# Substitutions in a minibinder against a universal stress protein

The target is a universal stress protein from an Acidimicrobiia bacterium, possibly a single domain of it.

Target sequence: MEGDAVATIVVGYTDTLEGEAALARAMDEAKLRGAHLEVVHSHKEGRGIDADEILHYNEVMANIDRRLDEAEIDHATHDYIQGQAPAEDIVACARITGAELIVIGLRNRTKTGKYLMGSVAQDVMLNAPCSVLAVRPADVPA

The site comprises a target strand (H75 to I81), the adjoining helical surface (A51 to D69) and loop residues I49, D50 and Q82.

Starting minibinder, 79 residues: MRQEFDIELDGFTITIIIDEDDKIKIISDLGVDIVIPMSKKLFTEILEKIKKNPKYSKELIKLVQKIIDLLDEYIEENQ

Co-folded model of the target and the binder:
């Protein structure tokens, strides 16, 4: 195959603490590797999609685009507002781009203190064509 | 990818792709690529909301209106 000089990282993003943690880590990895970063937001199934949520995420993703520009990270951003499961969108992006790493966030702990891997993270790990890096929010003190 | 339409806004090209999965893909040189259900009702609700709020540009209103027009044409051709 053609030997591309630039690796690709895919990050699954949500406007949550774990989504921001995943994005921050993916940015660090992209800089370390000189990699191209694909940012994927996927809405939960098509049920209940409304215009306010679409407009909100349009603003959120545009802000991410500007943040990545300011960080001088080569990137593309995608907002999938469709009836497909979020893990499918993330994995498809990784397959199409030939990504070598997927970065995803882990949800907060339960009341029992153990981490519950959400269905999106489980599905990504089961179906990913490449390595998966799972990131916890606020893991390290400033 | 069944049909592609190019829309020119202030020197930038926005490509609208309508495919067989009832989805619209919106690609621009300046922003986020969006994949959204092919639903005239949804785009009409978006149009109503952006028209009422002056923070949204007239260019966005034109884009959403154009998408609605394209959906009307597409649905008529594929009924």

Initially, binder strand 4 pairs with the target strand through backbone hydrogen bonds from D33 and V35, while binder helix 1 lies against target A51, I54 and L55. Each candidate carries binder substitutions made on the template, the best design so far, and is compared with it. All structures and effects on binding are computed, not measured.

## 1. I34T

The first substitution is I34T, and predicted binding worsens sharply. Binder I34, in strand 4, only grazes target N58, D79 and I81, yet with threonine no reliable complex is modelled. Such light contacts explain little, though a hydroxyl may be unwelcome in nonpolar surroundings.

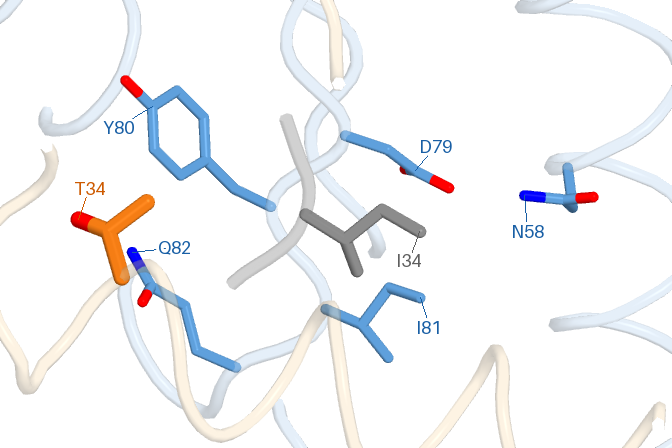
I34T overlaid on the template's pose near target N58, D79 and I81, with the old side chain gray, the new one orange and target residues blue. Only one of the repeated predictions is pictured each time, with dashes for its possible hydrogen bonds; the text counts only contacts that most of the models share.

## 2. V32N

Predicted binding of the target after V32N improves. The strand 4 valine rests against target M61, T77 and H78. Asparagine keeps the T77 contact and hydrogen-bonds to target D65 and to the side chain and backbone of T77, suggesting that an amide satisfies polar groups that valine cannot. Binder D33 also gains a hydrogen bond to target H78, and binder L42 shifts from target I49 to A51. V32N enters the template.

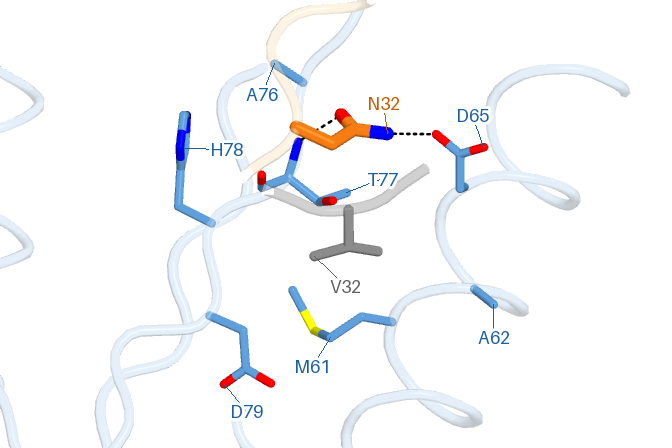
V32N with target M61, D65, T77 and H78.

## 3. I34A

In the I34A variant, predicted recognition of the target is improved over the template. Binder I34 now lies against target D79 and I81, whereas alanine only brushes D79. The gain comes with less contact, so a smaller nonpolar group may let the paired strands settle more comfortably. I34A is carried forward.

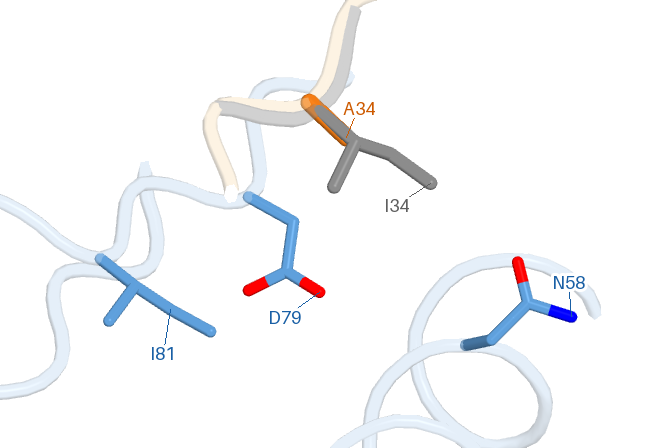
I34A with target N58, D79 and I81.

## 4. A34G

Against the target, the A34G variant is predicted to perform far worse than the template. It yields no dependable pose, although alanine's contact with target D79 is marginal. Glycine plausibly loosens the pairing strand, so the position seems to need a nonpolar side chain, however small. Alanine stays.

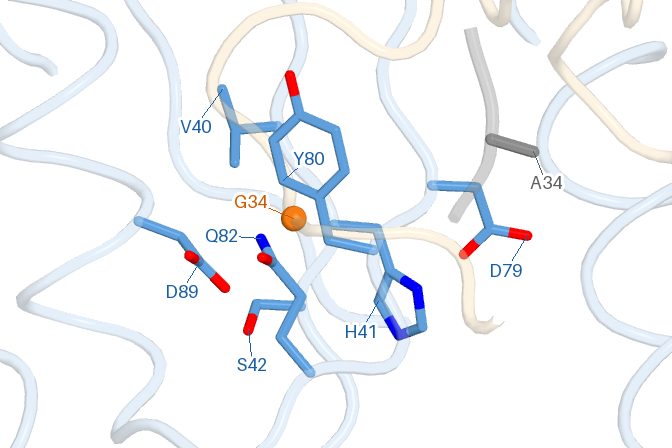
A34G overlaid on the template's pose near target D79, Y80 and Q82.

## 5. L30K/L60F

Predicted affinity following L30K/L60F, with the template as reference, increases. Neither leucine has a persistent target contact. K30, in a binder loop, forms salt bridges with target D65 and D69, while F60, in helix 2, rests on target L55. Both matches are chemically sensible, but their contributions cannot be separated. Both join the template.

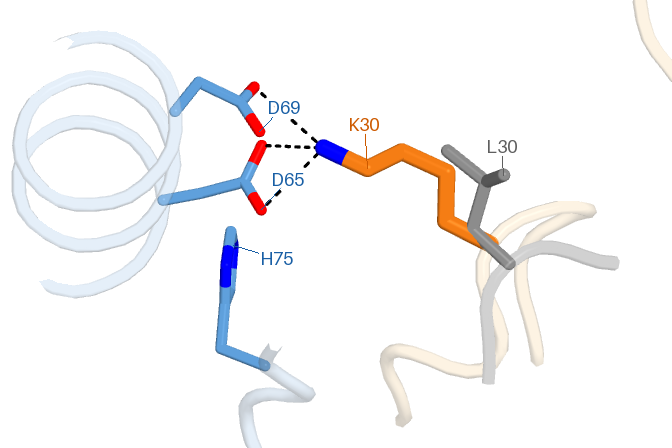
L30K with target D65, D69 and H75.

## 6. D22G

The next substitution is D22G, and predicted binding holds. Neither aspartate nor glycine at this strand 3 position makes lasting contact with the target, which probably explains the indifference. The template is unchanged.

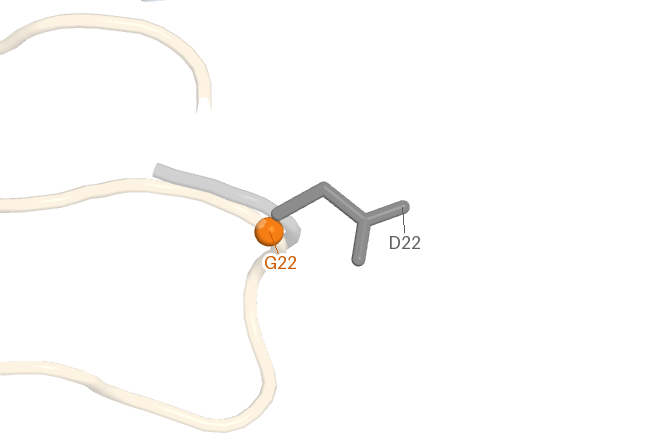
D22G, with no target residue close enough to draw.

## 7. K41E

Computed binding after K41E remains comparable. This helix 1 position stays clear of the target with either charge. Binder E45 gains contact with target A51, without evident benefit, and K41 is retained.

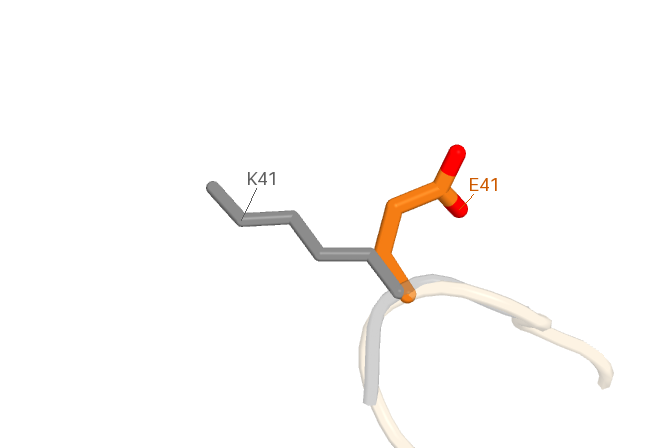
K41E, with no target residue within drawing range.

## 8. V35R

In the V35R variant, predicted recognition equals that of the template. Arginine preserves the backbone hydrogen bonds to target D79 and I81 and the contact with Y80. It hydrogen-bonds to target Q82, which valine simply touches, while binder D33 loses contact with Y80. These changes may cancel, and valine is kept.

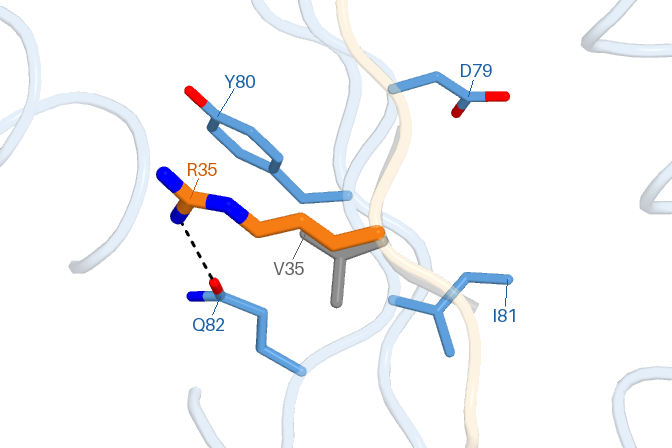
V35R with target D79, Y80, I81 and Q82.

## 9. Q3E/E45D

The Q3E/E45D variant is predicted to perform on par with the template. Binder position 3, in strand 1, remains off the interface, and either acid at position 45 in helix 1 only skims target A51. Binder L42 loses its A51 contact at no apparent cost. Neither substitution is adopted.

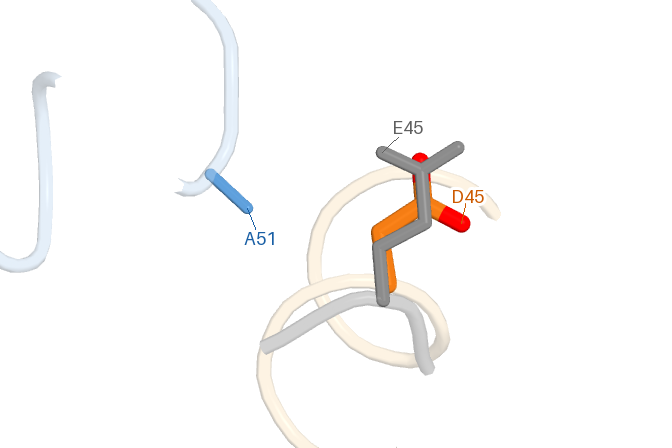
E45D with target A51.

## 10. G31P/E45R

Predicted affinity following G31P/E45R decreases steeply, and no reliable complex emerges. In the template, binder G31 in strand 4 lightly touches target A76, T77 and H78, and binder E45 skims target A51. Proline could distort the strand, but this pair alone cannot assign the loss.

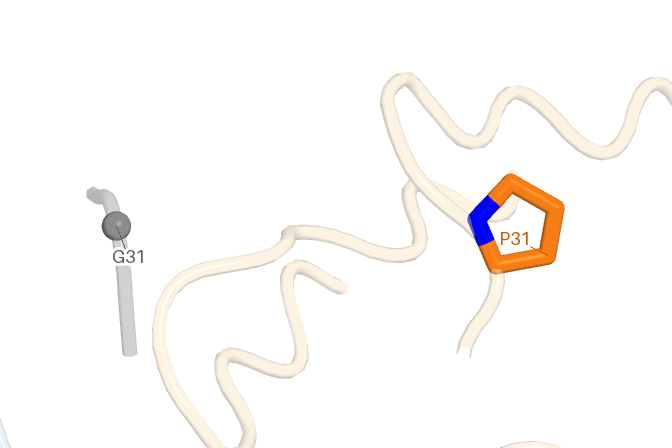
G31P overlaid on the template's pose, with no target residue close enough to draw.

## 11. G31P

With G31P alone, predicted binding worsens sharply, again without a dependable pose. Proline is therefore sufficient for the preceding loss, and the effect of E45R remains unknown. Its ring restricts the backbone and removes the amide hydrogen, which probably disturbs the approach to the target strand. Glycine stays.

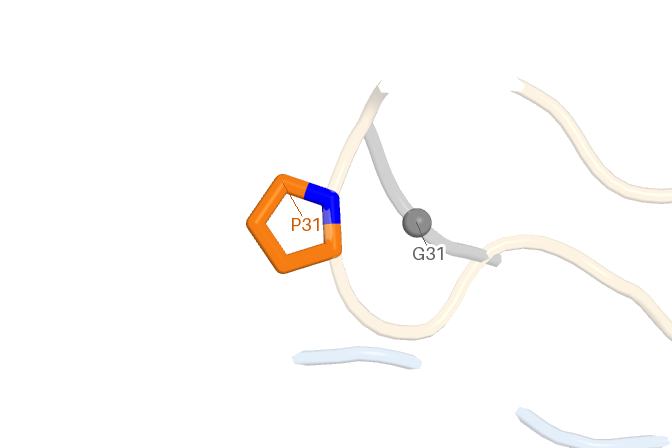
G31P alone overlaid on the template's pose, with no target residue drawn.

## 12. D33W

Modelled binding after D33W deteriorates. Tryptophan keeps the backbone pairing with target T77 and D79 and the contacts with H78 and Y80, but exchanges aspartate's hydrogen bond to H78 for one to Y80. Binder V35 and I36 lose contact with target Q82 and I54, respectively, suggesting that the bulky ring displaces the strand. D33 is retained.

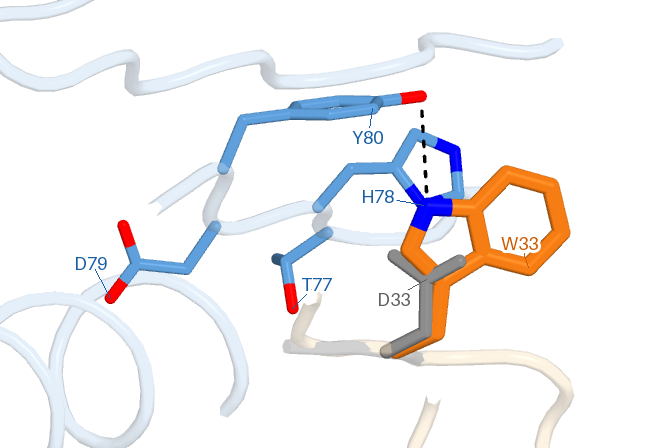
D33W with target T77, H78, D79 and Y80.

## 13. K30L/N32V

In the K30L/N32V variant, predicted recognition is far poorer than in the template, with no credible pose. Restoring these starting residues removes the groups that bond to target D65, D69 and T77. This polar cluster appears important, although the loss cannot be divided between the two reversions. The template stands.

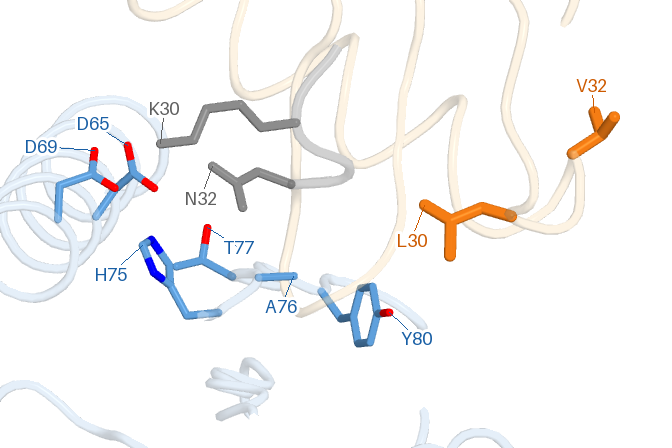
K30L/N32V overlaid on the template's pose near target D65, D69 and T77.

## 14. N32Y

The N32Y variant is predicted to perform far worse than the template. Tyrosine lies against target T77 and D79 but loses asparagine's hydrogen bonds to D65 and T77. Binder K30 also loses its salt bridges, and a new backbone bond from binder G31 to target T77 does not compensate. The position appears to favor a compact polar group, and N32 stays.

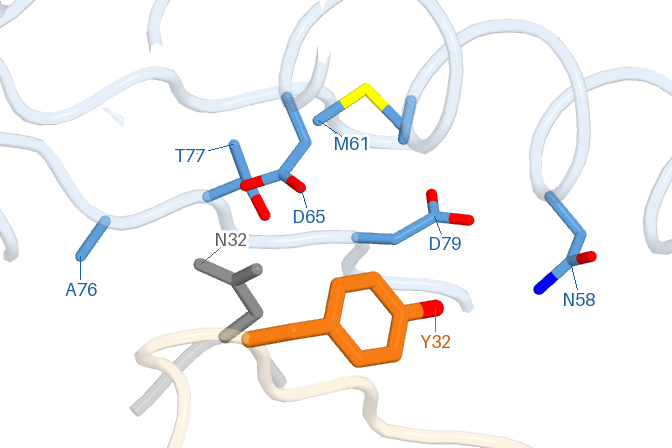
N32Y with target D65, T77 and D79.

## 15. K30R

Predicted affinity following K30R is maintained. Arginine forms the same salt bridges with target D65 and D69, suggesting that a long, positively charged side chain of either kind serves here. Lysine remains in the template.

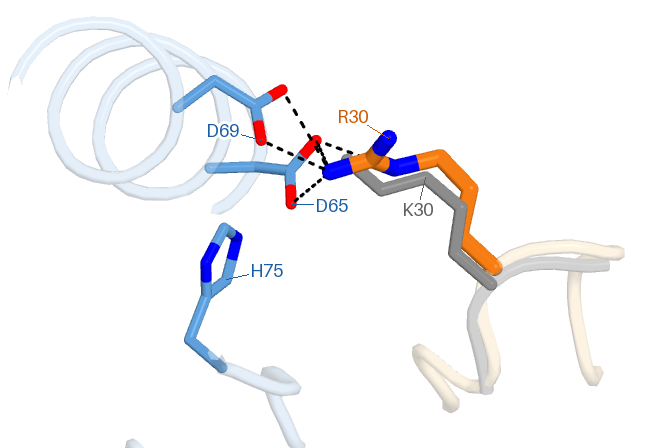
K30R with target D65, D69 and H75.

## 16. V35Q/K55Q

The next pair is V35Q/K55Q, and predicted binding worsens. Binder Q35 keeps the backbone pairing but loses contact with target Q82, and binder D33 loses contact with target Y80. In a binder loop, the K55 salt bridge to target E59 becomes a neutral hydrogen bond. The tolerance of V35R hints that the lost charge matters, but neither substitution is isolated, and neither is kept.

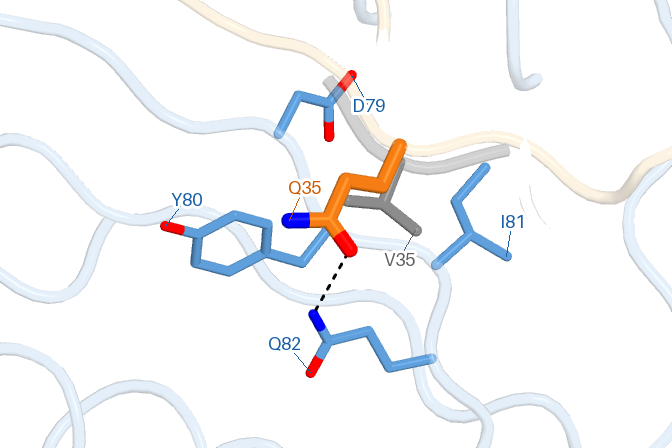
V35Q with target D79, Y80, I81 and Q82.

## 17. K30A/L42Q

Computed binding after K30A/L42Q deteriorates greatly, leaving no reliable pose. Alanine cannot form the salt bridges to target D65 and D69, and glutamine puts a polar group where leucine, in helix 1, meets target D50, A51 and I54. Either or both could be responsible, and the template is unchanged.

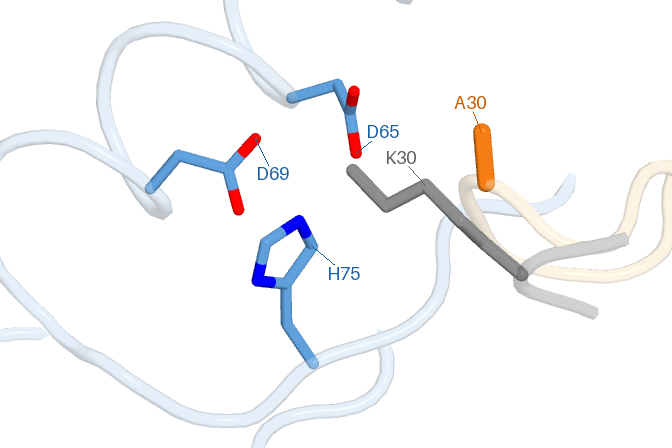
K30A overlaid on the template's pose near target D65, D69 and H75.

## 18. L42G

In the L42G variant, predicted recognition is poorer than in the template. Glycine gives up leucine's contacts with target D50, A51 and I54 and only grazes I49. Lost hydrophobic packing is the likely cause, perhaps along with a less stable helix. L42 is retained.

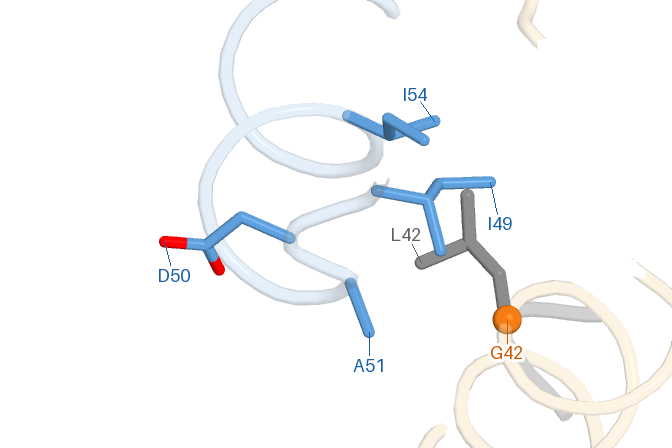
L42G with target I49, D50, A51 and I54.

## Final design and target preferences

The best design is candidate 5, which carries L30K/V32N/I34A/L60F. It has a confidently modelled interface and is predicted to bind far better than the starting design.

Final sequence: MRQEFDIELDGFTITIIIDEDDKIKIISDKGNDAVIPMSKKLFTEILEKIKKNPKYSKEFIKLVQKIIDLLDEYIEENQ

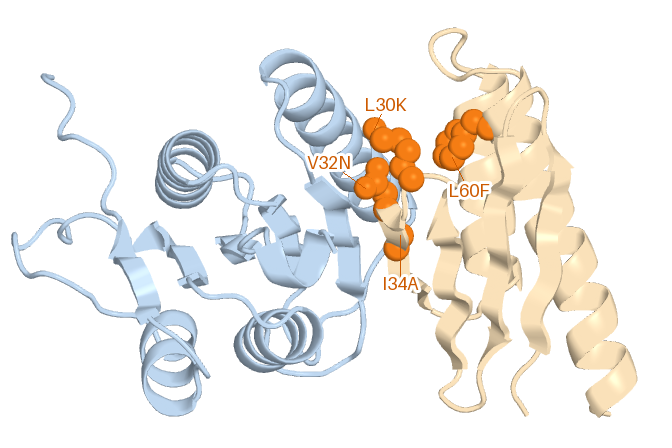
The final complex, with the target pale blue, the binder pale orange and side chains that differ from the start as orange spheres.

The predictions favor a binder strand whose backbone, at positions 33 and 35, pairs with target T77, D79 and I81. Along it, they favor asparagine at 32 for target D65 and T77, aspartate at 33 for target H78, and alanine at 34. Position 35 accepts valine or arginine. Lysine or arginine at binder 30 complements target D65 and D69.

On the helical side, the models place nonpolar binder residues L42, I46, I50 and F60 over target A51, I54 and L55, flanked by binder K49 and K55 opposite target D52 and E59. Of these binder positions, only 42 is tested alone, and it favors leucine over glycine.

The predictions disfavor proline at binder 31, tyrosine at 32, tryptophan at 33, and threonine or glycine at 34. Substitutions away from the interface, at 3, 22 and 41, offer no predicted gain.